The target is a bacterial branched-chain-amino-acid aminotransferase: MKETPSAKLVSSANHTASPFGTQFCDHMTLVRFADGRWSEVETLPVGPLPLHPASHVLHYGSSCFEGMKAFRMQNGGVRIFRFDRHVERFQRSAELLCLPLPPADIVEAMIRQLVDLCLDDIPEAPGALYLRPALIGTEENIGAAGAPSAQAMLYVLASPVGDYFSRGGHGLTILIEDQELRSTPGFGQAKAGGNYASALRHVVKARKEHGADQVLFCPNGDVQETGASNFFLINDSQLLTKPLDASFLHGVTRDSVITLARDLNYDVIERDFTVAEVMDWIQTGEAALSGTAAVLSGVGSFVHKGATYKVGDGSAGPNTRKLSDALRALQSGRTEDRFGWLS

The starting design is a 91-residue minibinder: DDDDATPEMRQILREALEMVEIVAGFAEEDRERLADELIALQRRYKAVEQEAKLTASPRVVARFKKIRQLLWKSMFKLGVNSPTGPNAGDN

Backbone model:
């Protein structure tokens, strides 16, 4: 069997993986839950943490996390974008994993203390300090398949990040997966490590076989989300996305894009739609992915059943860029915080 | 007060500063090559800095931190350590 040289070269030889998520500030914050209570906030150097091999997370995947950004403002100060929504989602994920619910005031203290310790590391806008709270079950019990972890560890990491930059100017290549689910029904709304683990083989296969950047999960033709992003169809007057349900993650950036699009007079439509509708829409319209890390990224092509379908000229479309630029301006304080999203 | 940086520590600090200077005025046609070189340098830099945190004086450790911040600025200028492709998500 003959493989095409360009697909093989792209997947195996020519690219160094992005270092996103591998660069950290010198500090982290940590609390523990034991005996029905949360400890005081501890500040540590970033480094290895000991875990007993019987820790619940290592066997039963009791792990959830968040991602949010702190930005330097034009006129000074540092603000966090939609902190309240990220904390609410963190608490929802913990609840779905039957983990101890982190109190919002403790999460806030952990994050704000860490931001203060890392002030010198925060890039100028449009860069940011990316904040990674993670909650893991630490009860030492390998027999606990049906029992919640009564002990937990919550820590926060900080990583400087730049703005999104599409190398080569191309939008993303997205493989459509029309058979498999990203996660089990009812659990897609948890930002849990296990949901990313279940999607991983599809992402790896898509990259190797098609040069795809991400996989859009569309079971039975019903469009949902990628492994890491919410999905939008956009044109000059409309923005279409799937309404929230338990099958996919309730993106904070998704909500922000919807609110901003309404403010900019787009007709925002939340309804179910199919792969066939995507293929019709992209004849004249745009497709985009949203997430905290990249904000809003344009789709340049879809791969479906072995055929490739280009979107526009293969770069982010004008409406995608308009929404992305406007949202970035709000995040960094270059425009008025008219929605009250910075704190 | 004596500088206790090993020869390896001194070398990686010099390489990092040289990369920062090269990136400051990069031509667009060199972007991808310099990005790959910077990523490889950063992996080596991180390993040496971890050793320095265990063995070197606070003054040497502070110098590693300062130059690390310059490398981060170079990364952002080249468009690395930003979400791209398969890592672009985090909805």
């Amino acid at each position: 069997m003959k493989e095409t040289p360009s697909a093989k070269l792209v997947s195996s030889a020519n690219h160094t993986a992005s270092p996103f998520g591998t660069q950290f500030c010198d500090h982290m914050t940590l609390v523990r839950f034991a005996d029905g209570r949360w400890s005081e906030v501890e500040t540590l150097p970033v480094g290895p943490l000991p875990l007993h091999p019987a820790s619940h997370v290592l066997h039963y995947g009791s792990s959830c996390f968040e991602g949010m950004k702190a930005f330097r403002m034009q006129n000074g100060g540092v603000r966090i974008f939609r902190f309240d929504r990220h904390v609410e989602r963190f608490q929802r994920s913990a609840e779905l994993l039957c983990l101890p619910l982190p109190p919002a005031d403790i999460v806030e203290a952990m994050i704000r203390q860490l931001v203060d310790l890392c002030l010198d590391d925060i890039p100028e806008a449009p860069g940011a300090l990316y904040l990674r709270p993670a909650l893991i079950g630490t009860e030492e019990n390998i027999g606990a398949a049906g029992a919640p972890s009564a002990q937990a560890m919550l820590y926060v990491l900080a990583s400087p990040v730049g703005d999104y930059f599409s190398r080569g100017g191309h939008g993303l290549t997205i493989l459509i997966e029309d058979q498999e689910l990203r996660s089990t029904p009812g659990f897609g709304q948890a930002k849990a490590g296990g949901n990313y683990a279940s999607a991983l083989r599809h992402v790896v296969k898509a990259r190797k076989e098609h040069g795809a950047d991400q996989v859009l999960f569309c079971p039975n033709g019903d469009v949902q989300e990628t492994g890491a992003s919410n999905f939008f169809l956009i044109n000059d007057s409309q923005l279409l996305t799937k309404p929230l349900d338990a099958s996919f993650l309730h993106g904070v950036t998704r909500d922000s894009v919807i609110t901003l699009a309404r403010d900019l007079n787009y007709d925002v439509i939340e309804r179910d739609f199919t792969v066939a509708e995507v293929m019709d829409w992209i004849q004249t319209g745009e497709a985009a992915l949203s997430g905290t890390a990249a904000v809003l990224s344009g789709v340049g092509s879809f791969v479906h059943k072995g055929a490739t379908y280009k979107v526009g000229d293969g770069s982010a479309g004008p409406n995608t860029r308009k929404l992305s630029d406007a949202l970035r301006a709000l995040q960094s304080g270059r425009t008025e915080d008219r929605f009250g999203w910075l704190s | 007060d004596d500088d206790d940086a090993t020869p390896e520590m001194r070398q990686i600090l010099r390489e990092a500063l040289e990369m920062v200077e090269i990136v400051a005025g990069f031509a667009e046609e060199d972007r991808e090559r310099l990005a790959d070189e910077l990523i490889a340098l950063q992996r080596r830099y991180k390993a040496v800095e971890q050793e320095a945190k265990l063995t070197a004086s606070p003054r040497v450790v502070a110098r590693f931190k300062k130059i690390r911040q310059l490398l981060w600025k170079s990364m952002f200028k080249l468009g690395v350590n930003s979400p791209t492709g398969p890592n672009a998500g985090d909805n």

The site has two parts. The binder's second and third helices lie across the target's N-terminal loop around P19 and Q23, the acidic D26 and D121, and a nonpolar patch at P123 and P160. The binder's C-terminal tail runs past target F20 and G162 and ends among Y130, K191, E225, A228 and T292. Every structure and binding outcome here is computed, with nothing measured. Each mutant is made from, and compared with, the best design so far, called the template.

## Mutant 1: N91H

N91H, at the tip of the tail, is predicted to bind more tightly. Like the asparagine, the histidine hydrogen-bonds to target E225 and lies against A228, S229 and L249. It adds side-chain hydrogen bonds to the backbone of A228 and S229, and a main-chain bond with target V252. A ring that can still hydrogen-bond probably suits this partly polar niche better than a small amide. The mutant becomes the template.

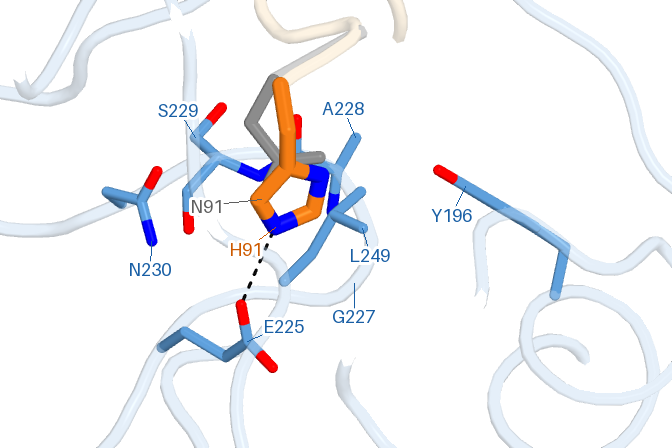
N91H near target E225, A228, S229 and L249, with the old side chain gray, the new one orange and target residues blue. Throughout, dashed lines are the polar contacts of just the one model drawn; the text follows the consensus of the predictions, so the two can differ.

## Mutant 2: K46E

The charge reversal K46E, in helix 2, is predicted to be neutral. The lysine only grazes target T22, while the glutamate hydrogen-bonds to target Q23. Elsewhere, binder D36 loses its bond to target H15. These small changes may cancel, and the template keeps K46.

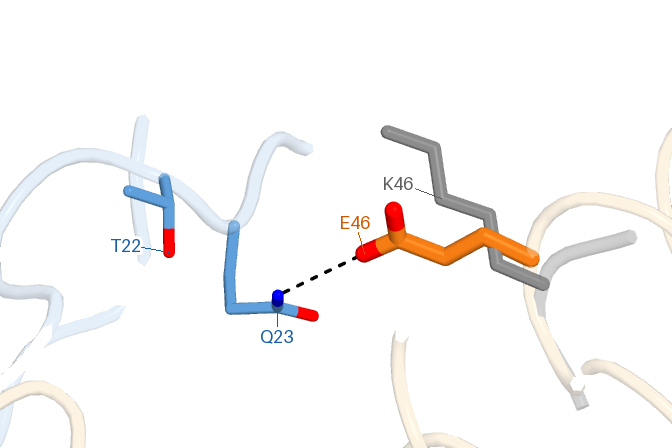
K46E beside target T22 and Q23.

## Mutant 3: R31I

With R31I, the calculation shows no preference. The arginine in helix 2 rests against target F165, whereas the isoleucine finds no lasting partner. That contact apparently contributes little, and the swap is not kept.

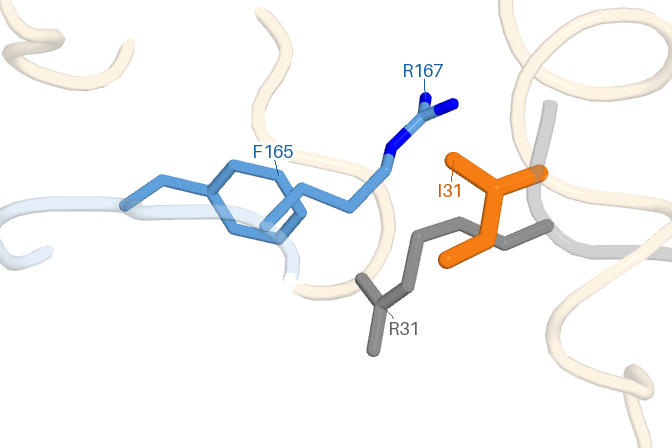
R31I with target F165 and R167.

## Mutant 4: E32Y+P83D+P86E

E32Y+P83D+P86E is predicted to destabilize the complex. In the tail, P83 sits among target F20, V161, Y164 and A293 and shares a backbone hydrogen bond with F165; aspartate retains only a glancing contact with Y164. E86 loosens the proline's contact with target R207 and forms no salt bridge. In helix 2, Y32 trades target T16 for R167. Putting a charge into the nonpolar surroundings of P83 is a plausible cause, though the swaps cannot be separated. None is kept.

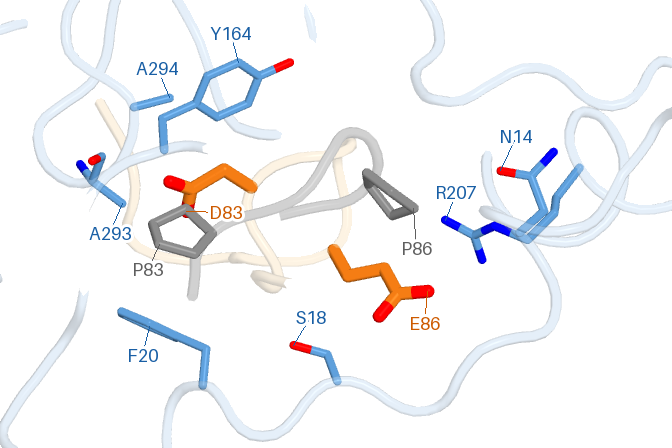
P83D+P86E near target F20, Y164, R207 and A293.

## Mutant 5: Y45F+Q50R+W72L

Y45F+Q50R+W72L is favored by the calculation. Position 45 makes no consistent target contact with either ring. R50, also in helix 2, gains a salt bridge to target D26 where glutamine had no partner. In helix 3, L72 gives up the tryptophan's contacts with target Q23, F24, D121 and P160 and settles against P123.

Meanwhile binder K46 pairs with target D26 and D121, and binder K53 lets go of D26. The smaller leucine may let the helices reseat on these acids, but no swap can be credited individually. All three enter the template.

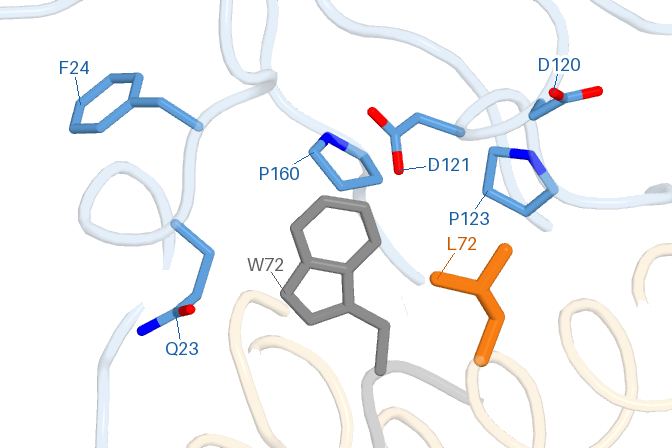
W72L among target Q23, F24, D121, P123 and P160.

## Mutant 6: I39K+E49M+T84R

Predicted binding is essentially unchanged by I39K+E49M+T84R. In helix 2, K39 weakens the isoleucine's contact with target Q23, while M49 lies against target D120, removing a close approach of like charges. In the tail, R84 leans on target F165 as the threonine does. Gains and losses may offset each other, and the template stands.

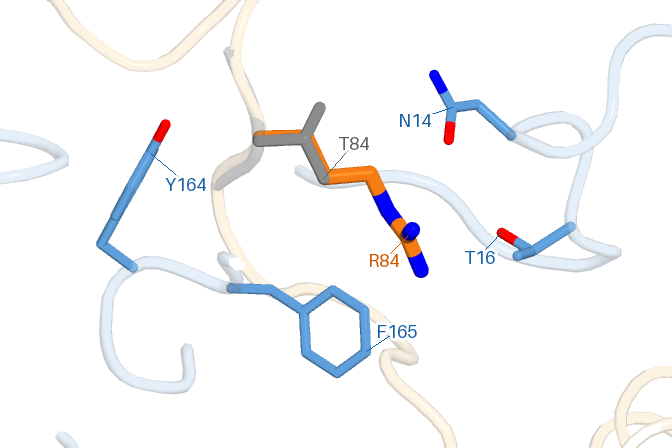
T84R near target Y164 and F165.

## Mutant 7: N81W+P83F+P86K

The tail mutant N81W+P83F+P86K is predicted to bind much more weakly. N81 hydrogen-bonds to target S159 and to the backbone of G21, T22, Q23 and P160. Tryptophan loses this network, although it bonds to target S18 and keeps the main-chain links. F83 preserves most of the proline's contacts and extends to target K69 and Y130, while K86 brings a positive charge close to target R207. The lost asparagine network is a likely culprit, but crowding and repulsion could share the blame. All are discarded.

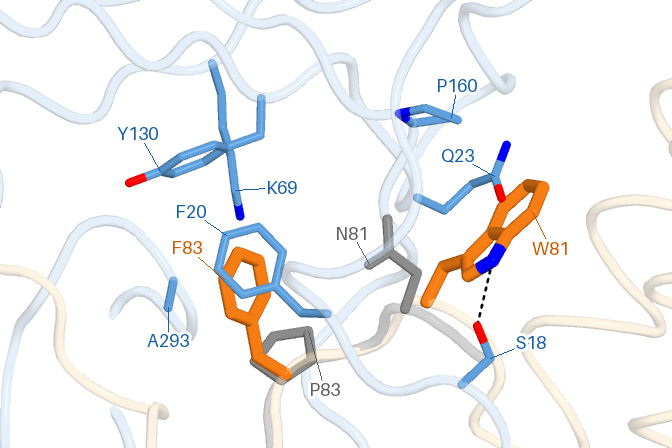
N81W+P83F with target S18, F20, Q23, Y130 and P160.

## Mutant 8: N87L+A88K+D90E

The calculation disfavors N87L+A88K+D90E. L87 shifts from target F20 to P19, and K88 loses the alanine's backbone bond with target A294. E90 keeps the aspartate's links to target Y130 and K191 and adds a salt bridge to R132, but has less contact with T292. Binder G89 also loses its backbone bonds to target T292 and A293. Together, the longer side chains may push the tail out of register with this loop. The template is retained.

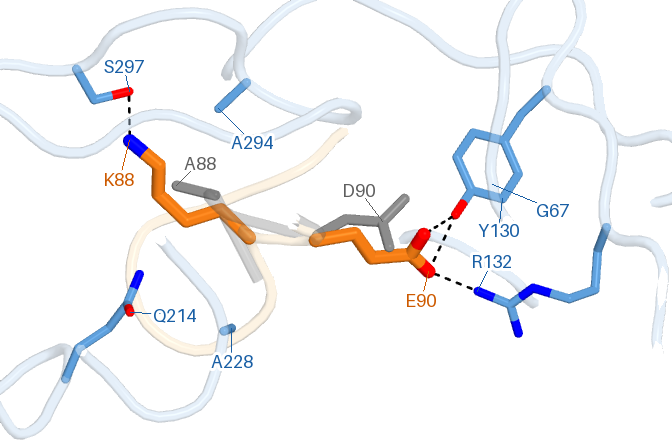
D90E+A88K near target Y130, R132, A228 and A294.

## Mutant 9: E49R

E49R is predicted to be beneficial. The glutamate in helix 2 sits uncomfortably near target D120, whereas arginine forms a salt bridge with D121. Binder K46 releases D121 and settles against target D26 and the backbone of F24. Methionine at 49 brought no net gain, albeit alongside other swaps, which suggests that the positive charge helps beyond simply relieving repulsion. R49 joins the template.

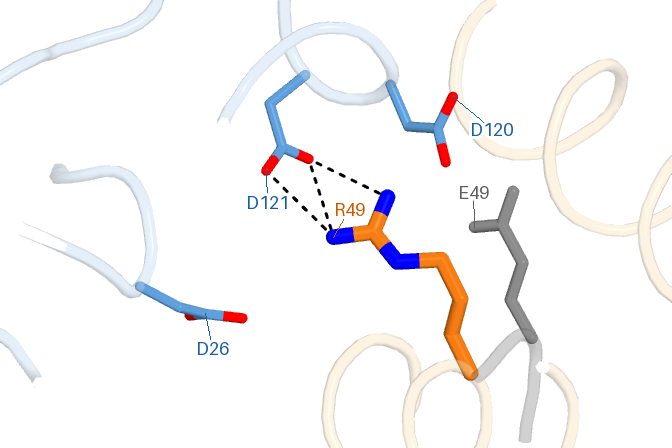
E49R facing target D26, D120 and D121.

## Mutant 10: L72Q

L72Q is predicted to be strongly deleterious. The leucine in helix 3 now touches both target P123 and P160. Glutamine keeps P123 and hydrogen-bonds to the target's D121 backbone, but loses P160. Binder R49 and K53 also lose their salt bridges to target D121 and D120, though binder K65 gains one to D120. Leucine and the earlier tryptophan both offer these prolines a nonpolar surface, which an amide probably cannot replace. L72 stays.

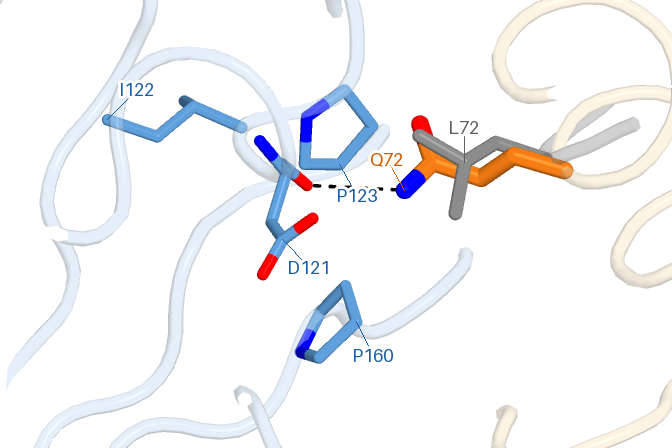
L72Q beside target D121, P123 and P160.

## Mutant 11: Q42H

The Q42H mutant is predicted to bind more weakly. Both side chains only brush target Q23 from helix 2, so the direct contacts do not explain the result. Binder I39 moves from target Q23 to S18, and binder K46 has less contact with target D26, hinting at a small shift of the helix. The glutamine is kept.

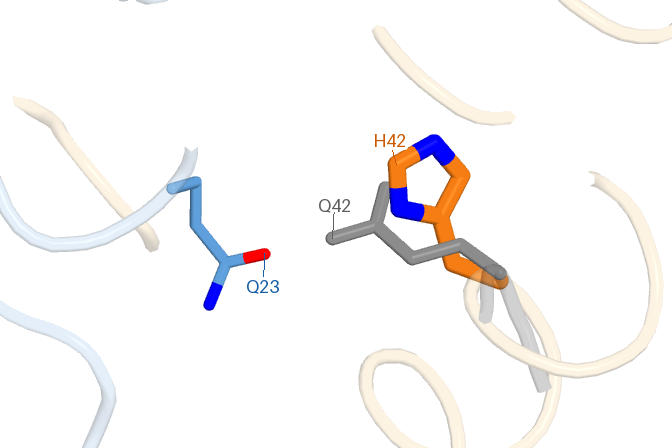
Q42H next to target Q23.

## Mutant 12: V80I

V80I is neither favored nor disfavored by the calculation. At the base of the tail, valine skims target S18 and Q23. The larger isoleucine reaches Q23 properly, but binder I39 loses it, so one contact seems merely to replace another. The template keeps valine.

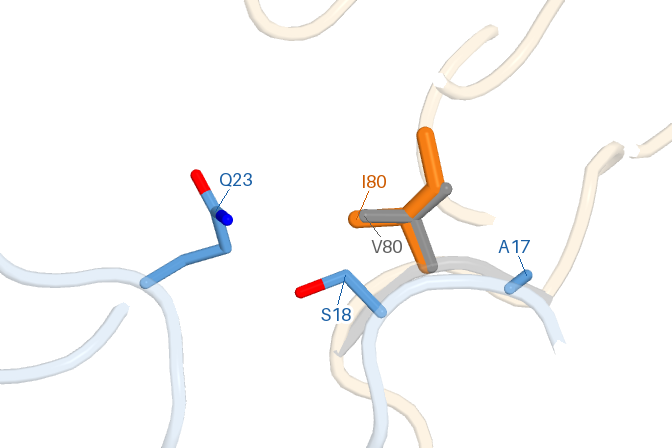
V80I near target A17, S18 and Q23.

## Mutant 13: E32D

Shortening an acid in helix 2 with E32D leaves predicted affinity about the same. The glutamate makes marginal contact with target H15 and A17, while the aspartate pairs with target R167. A salt bridge at the rim, competing with water, may be worth little. The swap is not adopted.

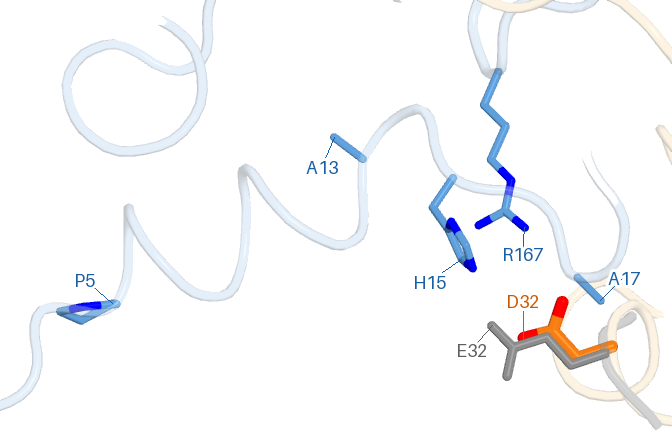
E32D with target H15, A17 and R167.

## Mutant 14: H91Y

H91Y is predicted to be neutral. Tyrosine preserves the histidine's bonds to target E225 and V252, and reaches farther to hydrogen-bond with R182 and the backbone of T226 and T253. These extra contacts bring no computed gain, so either polar ring seems to serve. Histidine remains.

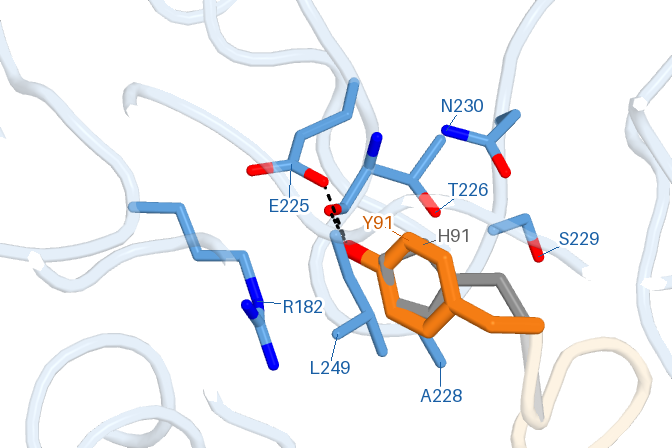
H91Y among target R182, E225, T226, A228 and L249.

## Mutant 15: I39L

I39L has no appreciable effect on predicted binding. Leucine lies against target Q23 just as isoleucine does, although binder K46 loses some contact with target D26. This spot on helix 2 appears indifferent to where the side chain branches, and I39 stays.

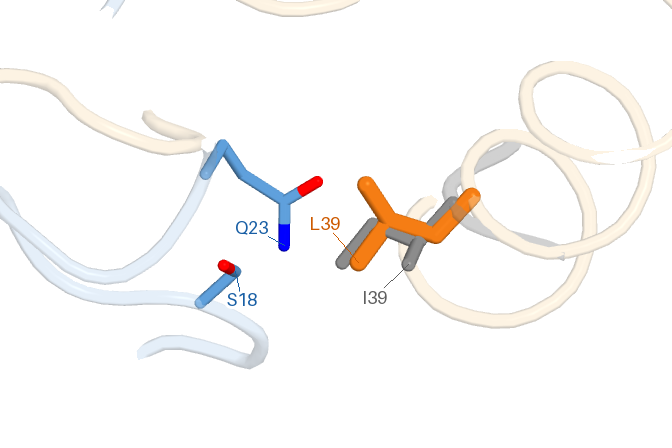
I39L near target S18 and Q23.

## Mutant 16: A88M

The tail swap A88M is predicted neither to stabilize nor to destabilize the complex. Methionine reaches target L172, Q214 and L289, but gives up the alanine's contact with Y164 and backbone bond with A294. Binder G89 loses its bonds to target T292 and A293, as it did in the mutant containing A88K. Here, new nonpolar contact may pay for the disturbed backbone. The template is unchanged.

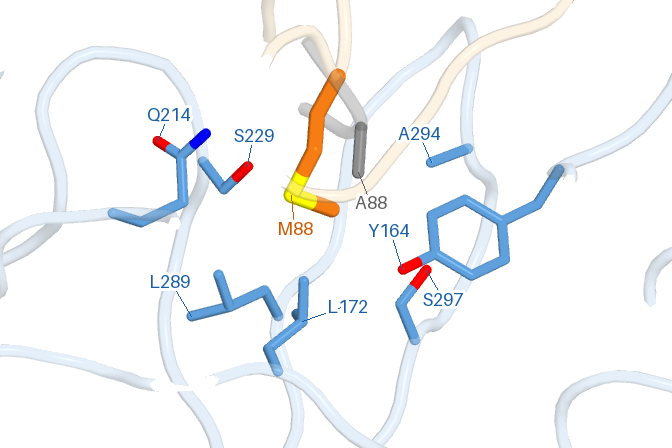
A88M among target Y164, L172, Q214, L289 and A294.

## What the target wants

The best design is mutant 9, which carries Y45F+E49R+Q50R+W72L+N91H and is predicted to bind much more tightly than the starting design: DDDDATPEMRQILREALEMVEIVAGFAEEDRERLADELIALQRRFKAVRREAKLTASPRVVARFKKIRQLLLKSMFKLGVNSPTGPNAGDH

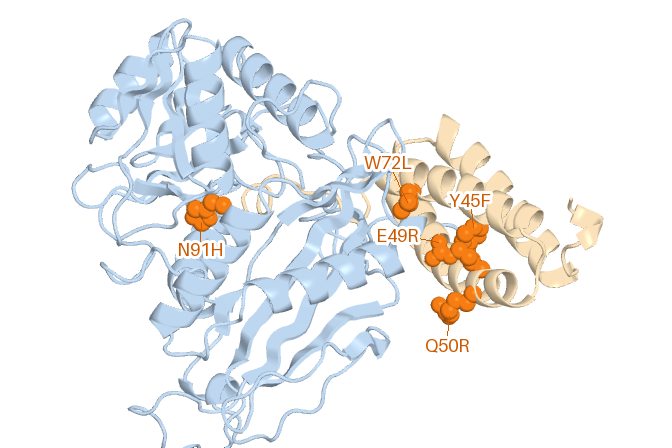
The final complex, with the target pale blue, the binder pale orange and side chains that differ from the start as orange spheres.

On the helices, the predictions favor positive charge facing target D26, D120 and D121. The clearest evidence is for binder R49, with K46, R50, K53 and R68 adding salt bridges in the model. They also favor a nonpolar side chain at binder 72, where leucine joins F76 against target P123 and P160. An acid at 49, glutamine at 72 and histidine at 42 are best avoided.

In the tail, the calculation favors histidine or tyrosine at binder 91, beside target E225. It also supports keeping N81 for its hydrogen bonds, P83 for its nonpolar fit and D90 for its links to target Y130 and K191, although these were only changed in combinations. Those combinations argue against loading the tail with bulky or newly charged side chains. Binder positions 31, 32, 39, 80 and 88 tolerate the single swaps tried, and the extra contacts gained there bring no predicted improvement.